Mutating a helical minibinder against PriB

An arginine on a loop of the bacterial replication restart protein PriB marks the site studied here. Most of the remaining surface is made of strands bearing lysines, histidines and valines, with a proline in an adjoining loop.

Target sequence: MVTTNRLVLSGTVCKTPVRKVSPSGIPHCQFVLEHRSTQQEAGFSRQTWCRMPIVVSGQQSQALTHSITVGSQLTVEGFISCHQGRNGLNKLVLHAEQIEFIDSGD

Starting binder, 93 residues: SNSSKRIKELRFEIAELLDEVLDAFPEDFYMPEEDERYLEQFIEDLRKGRYERILRKISKIINYLEQIKEYMKNKEKVKRLIKLLKELKEAMQ

This is the structural model for those sequences.
């Protein structure tokens, strides 16, 4: 049985966080983290980038998001999942469990 | 009666418009599965005339739509949906 699902990603918030409370009463904060780095792969340097949708769900977890704005530099850790929309397109989302600010006092 | 007929018209118009709004969420908007199910169940409740269920949910649906309308590209459609929901709520009370 394989149960590990952990992703750690650092980046910059590139869209204004969306805050909403679901009809069931669960608060969510969603934003997009833009990652850019140079990685070593098969002996070559590869420039990488991605924009990862991040969601922070639940009342207790909202405190993690208090100071997040466009331009915030963060390391986010959590689990990933695909979500298929009604249009049939899949989106990969990182469900955040831990968030650390990189440049202003962790 | 005219009131009962108007309520039926509102139910079906709202159901169709809400279904359209659910199809038009921006690609970067996350919709939890439980929220999608809640909204889809509300559409079904409207179509089947489950008035007790509609009354229990309608204020939560209105509040949710008020929160998200600023993030939608077609804000006017969401505003119209909210207006119709408020009209239905008033008519059913």

All structures and mutation effects described here come from computation, and none has been measured in an experiment.

Target residues are labelled as such, and all others belong to the binder. In the starting model, D19 and D23 of helix 1 and E40 of helix 2 form salt bridges with that arginine, target R86. The loop from E27 to P32 lies against the target's strands, while helices 2 and 3 cover the stretch from target V18 to P23. Each mutant is built on and compared with the template, the best design so far.

Mutant 1. Introducing L22I, D28E, E36G and Y71I lowers the predicted affinity. In the loop, D28 forms a salt bridge with target K15 and a backbone hydrogen bond to target Q30; the longer glutamate makes neither, despite its equal charge. The new isoleucines keep the contacts with target R86 and V18, and E36 has little contact to lose. D28E is a plausible cause, though it is not tested alone.

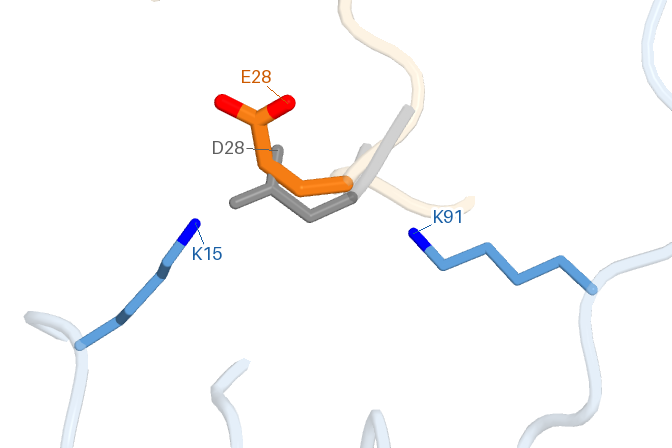
D28E beside target K15 and K91, with the old side chain in gray, the new one in orange and target residues in blue. In every panel, a dashed line is a polar contact in that particular model; the text counts only contacts that most of the models share.

Mutant 2. The E27K, Y30Q, D35Y, Y38W variant is predicted to bind far less avidly than the template. It cannot be placed reliably on PriB, so its contacts are unknown. In the template, Y30 rests on target V55, V93 and H95, and D35 and Y38 meet target P23. Losing the loop's tyrosine ring or crowding the proline could each be costly.

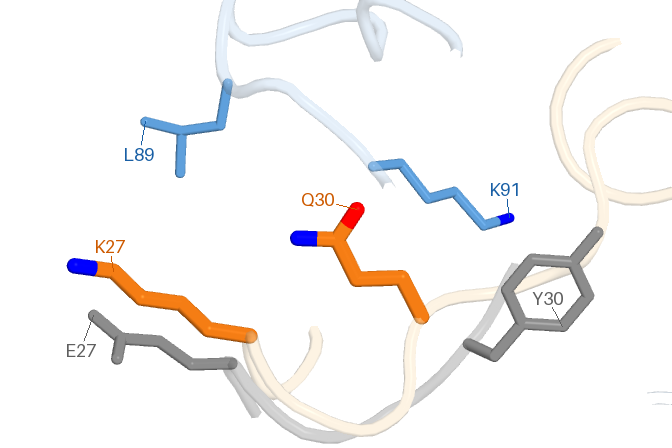
Y30Q and E27K with target L89 and K91, the old binder superimposed on the new pose.

Mutant 3. Predicted affinity (L39F, R56E, Y71H, K75P): an improvement over the template. In helix 3, H71 lies against target V18 as the tyrosine did. F39 only grazes target P23, and positions 56 and 75 make no lasting contact. Elsewhere, K60 reaches target P23, and Y64 and Q67 reach target K20, while P32 leaves target H28. Helix 3 may be seated better, and all four mutations are carried forward.

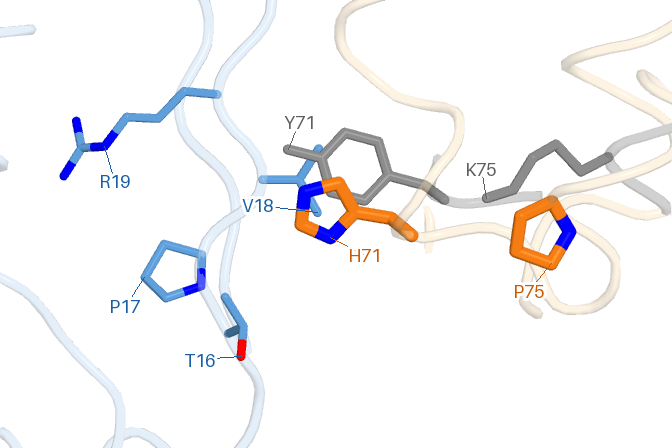
Y71H and K75P with target T16, P17, V18 and R19.

Mutant 4. Introducing E27D, R37K, Y51S and Q67D raises the predicted affinity. D27 keeps the backbone hydrogen bond to target K91 and now also leans on that lysine. D67 retains the hydrogen bond to the backbone of target V21 and puts a negative charge beside target K20, which may suit this basic surface. Positions 37 and 51 stay off the interface. D19 and K60 gain backbone hydrogen bonds with target R86 and P23, respectively. All four mutations join the template.

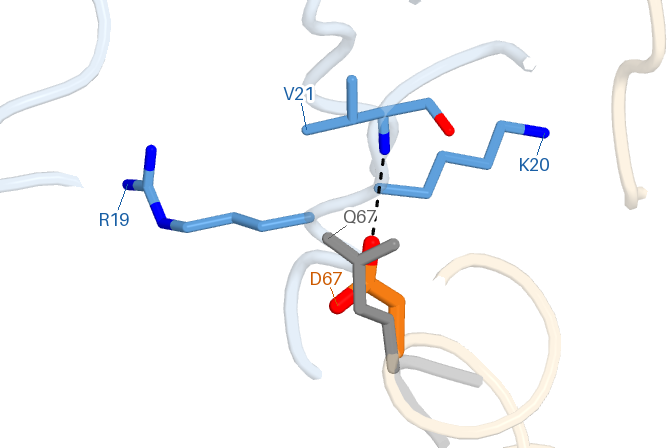
Q67D beside target R19, K20 and V21.

Mutant 5. The D23A, D27S, P32S, D67M variant is expected to bind less avidly than the template. Alanine cannot keep the salt bridge from position 23 to target R86. S27 preserves only the backbone bond to target K91, and M67 touches target V21 without hydrogen bonding to it. The two bonds gained in mutant 4 also disappear, so the cost may be spread over several polar contacts.

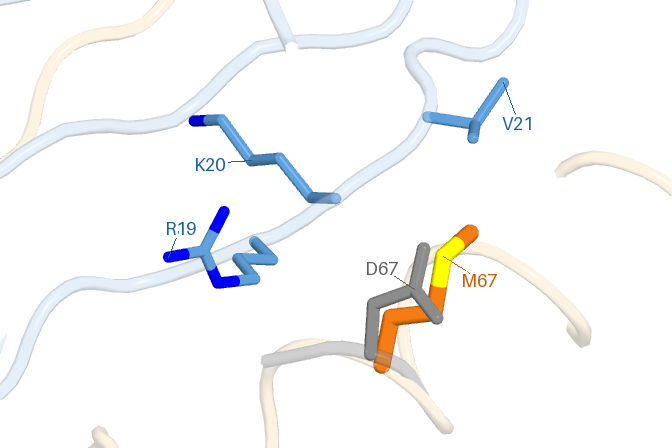
D67M beside target R19, K20 and V21.

Mutant 6. Predicted affinity (D19P, D23E, Y38W, D67M): a steep decline from the template. Target R86 loses all three salt bridges, including the one from unchanged E40. Proline may also distort helix 1, since it lacks the backbone hydrogen a helix uses. W38 still meets target P23 and M67 still meets target K20, which makes the arginine's lost partners the likelier explanation.

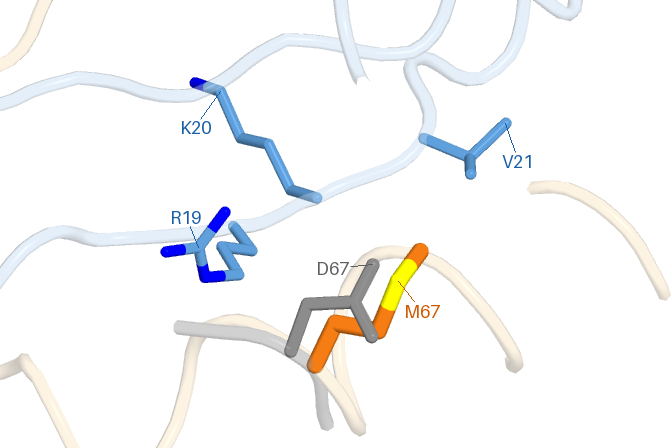
D67M in this mutant, with target R19, K20 and V21.

Mutant 7. Introducing D19E, D35L, Y64D and D67H sharply reduces the predicted affinity. The four original side chains make polar contacts with target R86, S22, K20 and V21, respectively, so three helices are disturbed at once. No trustworthy arrangement of the complex emerges to show which change matters most.

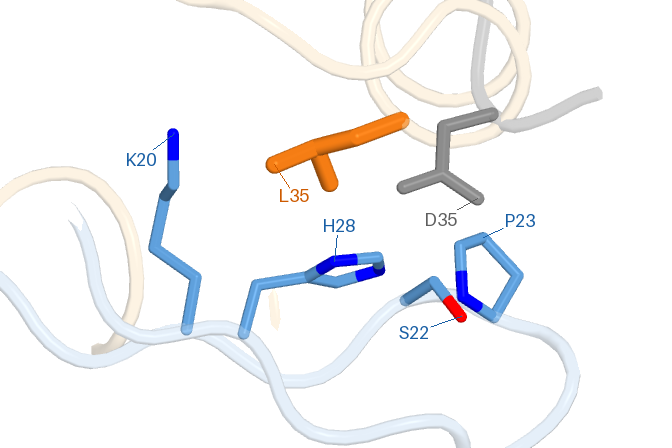
D35L with target K20, S22, P23 and H28.

Mutant 8. The D35G, Y38E, D67N, I68T variant is predicted to bind much more weakly than the template. Its position on the target is again uncertain. D35 and Y38 normally hold helix 2 against target S22 and P23, while D67 and I68 flank target K20. Glycine removes a hydrogen-bonding side chain and glutamate replaces a ring well suited to proline, which may together release helix 2.

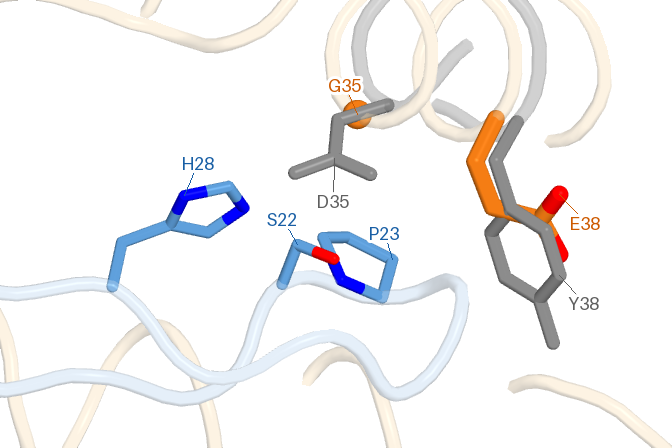
D35G and Y38E with target S22, P23 and H28.

Mutant 9. Predicted affinity (D19Y, Y30W): no clear departure from the template, which is retained. W30 covers the same patch as tyrosine and adds target H28, but loses the backbone bond to target Q30. Y19 leaves target R86, and the E40 salt bridge also goes. Either the larger ring offsets these losses or they cost little; the pair cannot distinguish the two.

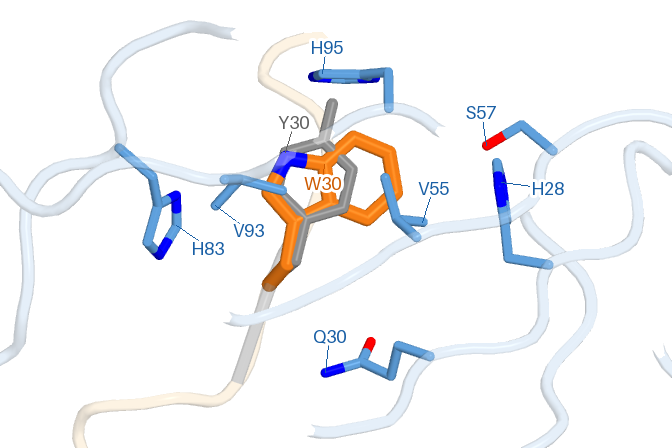
Y30W among target H28, Q30, V55, H83, V93 and H95.

Mutant 10. Introducing F29Q, M31Y, E40F and D67P greatly decreases the computed affinity. Q29 only brushes target K20, where phenylalanine sat firmly, and position 31 remains marginal. F40 touches target R86 but cannot form a salt bridge. P67 gives up the hydrogen bond to target V21 and may bend helix 3. Unchanged D35 also parts from target S22, suggesting a broad disturbance.

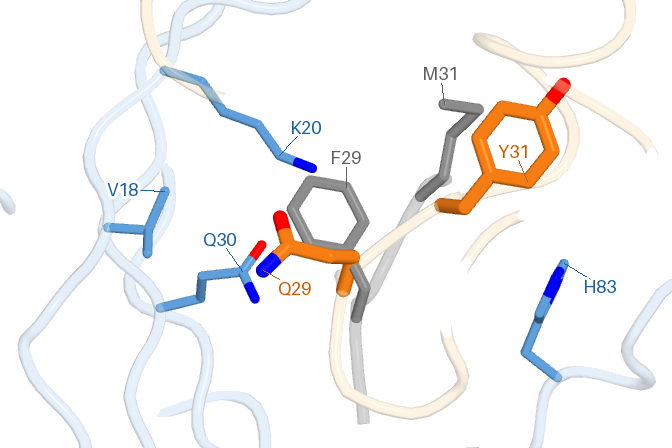
F29Q and M31Y with target V18, K20, Q30 and H83.

Mutant 11. The E40D, H71L variant is predicted to bind less avidly than the template. The shorter D40 still pairs with target R86. L71 keeps target V18 but lacks the histidine's contact with target T16. Hydrogen bonds from Y30 and Y64 to target K20, and from K60 to target P23, also vanish, so these modest substitutions may shift the fit elsewhere.

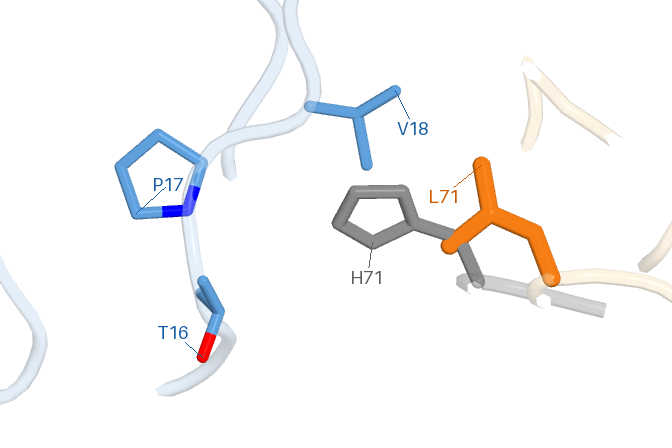
H71L with target T16, P17 and V18.

Mutant 12. Predicted affinity (L22I, F29E): a decline from the template. I22 stays against target R86. E29 gains a salt bridge with target K20 and a backbone bond to target K91, but the ring is gone, D28 leaves target V32 and E40 loses its salt bridge. A new charge pair may not repay such losses, since charged groups must shed water to meet.

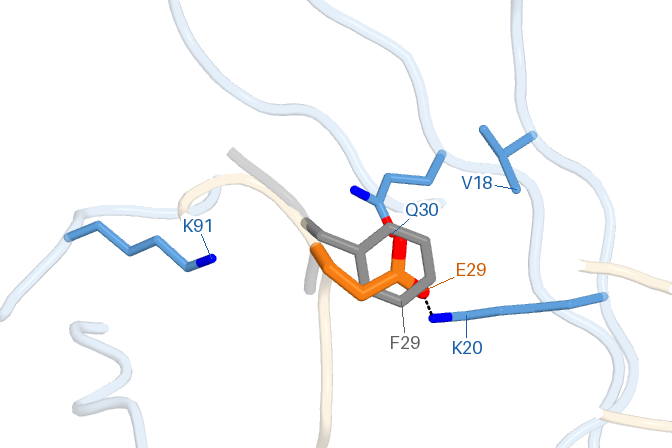
F29E with target V18, K20, Q30 and K91.

Mutant 13. Introducing D19Q, L22I, Y38V and K60Y lowers the modelled affinity. Q19 and I22 scarcely reach target R86. V38 and Y60 both touch target P23, and Y60 adds target G25, but the lysine's hydrogen bond to the proline backbone is lost. F29 also leaves target K20 and D35 loses its bond to target S22, so no single cause stands out.

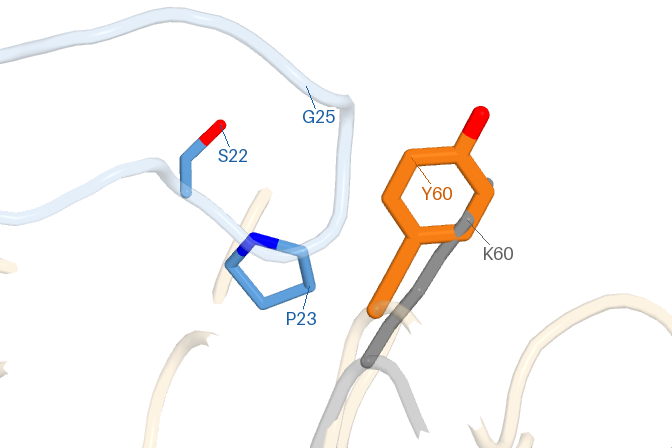
K60Y with target S22, P23 and G25.

Mutant 14. The F25L, L85A variant is predicted to bind more avidly than the template. Neither position 25 in the loop nor position 85 in helix 4 makes a lasting target contact, before or after. The contacts do not explain the gain, although smaller side chains might let the binder's own fold settle differently. Both mutations are carried forward.

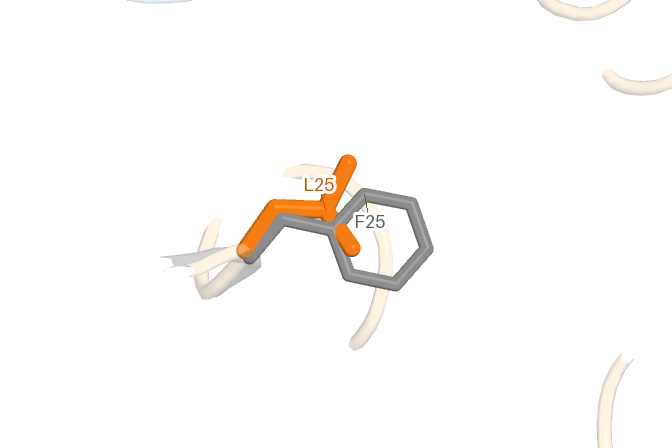
F25L, with no target residue near enough to be drawn.

Mutant 15. Predicted affinity (D28S, F29Y): a large decline from the template. S28 loses the salt bridge with target K15 and only skims target V32. Y29 stays on target K20 and gains a backbone bond to target K91, but leaves target Q30, and Y64 loses its hydrogen bond to target K20. Together with mutant 1, this suggests that both the charge and the length of D28 matter, though neither mutant isolates it.

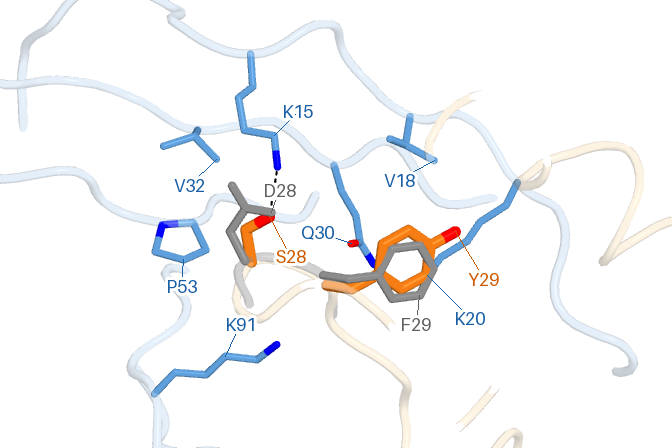
F29Y and D28S with target K15, K20, Q30, V32 and K91.

Mutant 16. Introducing S1G, K60R, D67Q and K77E decreases the predicted affinity. Positions 1 and 77 lie off the interface. R60 keeps the hydrogen bond to target P23 but no longer rests against it. Q67 still bonds to target V21 but removes the negative charge beside target K20, which also loses its hydrogen bond from Y64. Several small losses may outweigh the contacts gained by D28, F39 and Y64.

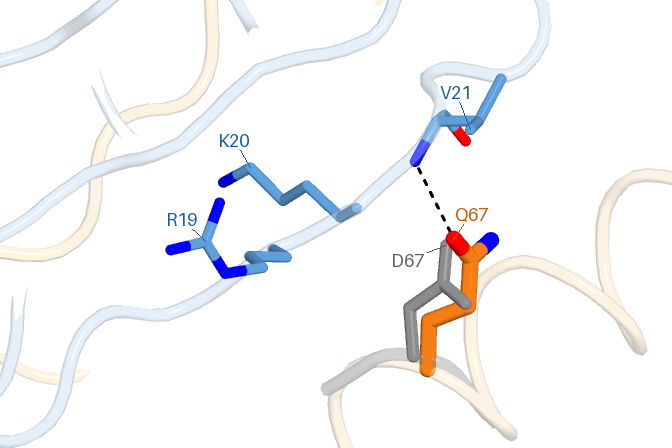
D67Q beside target R19, K20 and V21.

Mutant 17. The D35N, I43Q variant is expected to bind far less avidly than the template. N35 keeps the hydrogen bond to target S22 but leaves target P23, and Q43 loses a faint contact with target R86. Farther away, D28 no longer lies against target K15 and V32, while new contacts appear at D27, P32 and E34. The local changes seem too small for the effect, so these helix 2 mutations may reposition the binder.

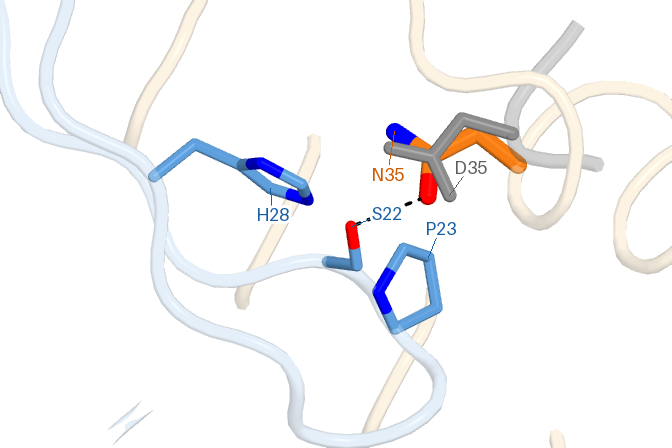
D35N with target S22, P23 and H28.

Mutant 18. Predicted affinity (S3D, D67L, I68T, A91E): about level with the template, which stays in place. L67 and T68 both lie against target K20, and leucine trades the hydrogen bond to target V21 for close contact. Positions 3 and 91 make no steady contact. Neither the charge nor the hydrogen bond at position 67 appears essential, at least in this combination.

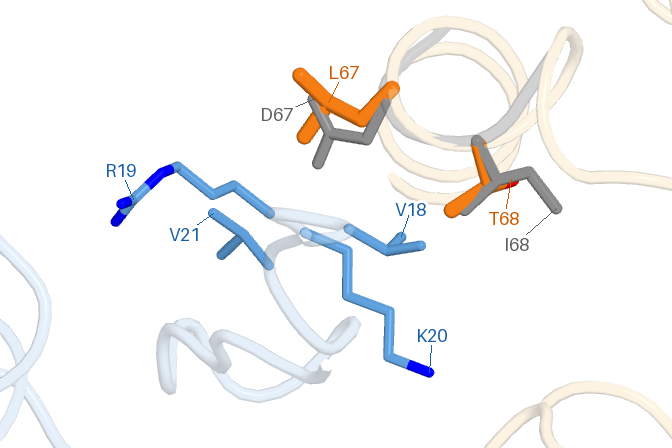
D67L and I68T with target V18, R19, K20 and V21.

Mutant 19. Introducing D19M, D23L, F29L and K60E greatly lowers the predicted affinity. The two nonpolar replacements in helix 1 lose their salt bridges with target R86, and L22 leaves it too. L29 keeps target K20 but not target Q30, and E60 cannot donate the lysine's hydrogen bond to target P23. As in mutant 6, removing both aspartates accompanies a large loss, probably because helix 1 lets go of the arginine.

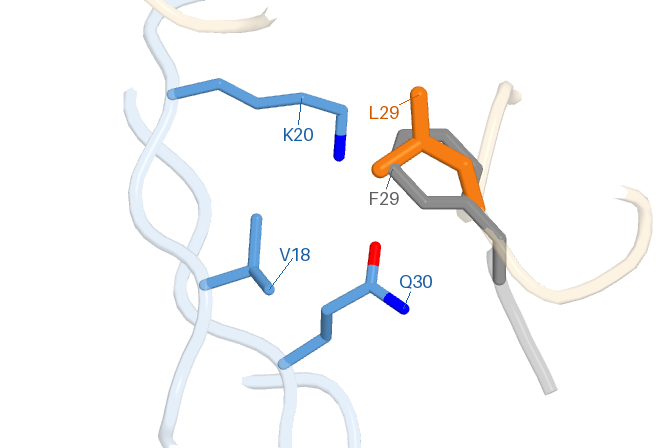
F29L with target V18, K20 and Q30.

The best design is mutant 14, which is predicted to bind far better than the start and has a confidently modelled interface. It carries L39F, R56E, Y71H and K75P from mutant 3, E27D, R37K, Y51S and Q67D from mutant 4, and its own F25L and L85A.

Final sequence: SNSSKRIKELRFEIAELLDEVLDALPDDFYMPEEDEKYFEQFIEDLRKGRSERILEKISKIINYLEDIKEHMKNPEKVKRLIKLAKELKEAMQ

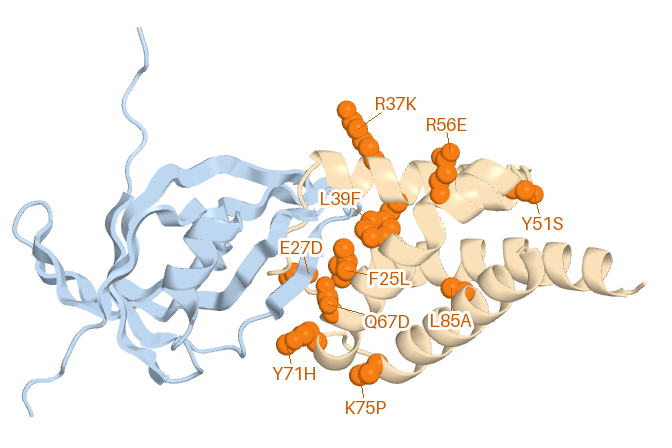
The final complex, with the target in pale blue, the binder in pale orange and side chains that differ from the start as orange spheres.

The predictions favor a binder that meets PriB's basic residues with well-placed acids. Target R86 is held by D19 and D23, with L22 alongside. D19 can be replaced in one combination without clear cost, whereas every mutant that changes D23 fares worse. Target K15 appears to prefer aspartate at position 28, since neither glutamate nor serine keeps the salt bridge.

Along the strands, the models favor a loop that makes backbone hydrogen bonds to target K20, Q30, H83 and K91 and presents two aromatic rings. Phenylalanine at position 29 lies on target K20 and Q30, and tyrosine at position 30, or possibly tryptophan, covers target V55, H83, V93 and H95. Around target S22 and P23, the favored set is D35, Y38 and K60, combining hydrogen bonds with a ring against the proline. Helix 3 surrounds target K20 with Y64, D67 and I68, the last two showing some tolerance, and sets H71 against target T16 and V18.

The predictions argue against stripping the acids from around target R86, making positions 29 or 30 polar and nonaromatic, replacing D35, or putting proline into the contacting helices. Because every mutant combines changes, these preferences remain inferences. Positions away from the interface also deserve attention, since they can improve predicted binding without adding a contact.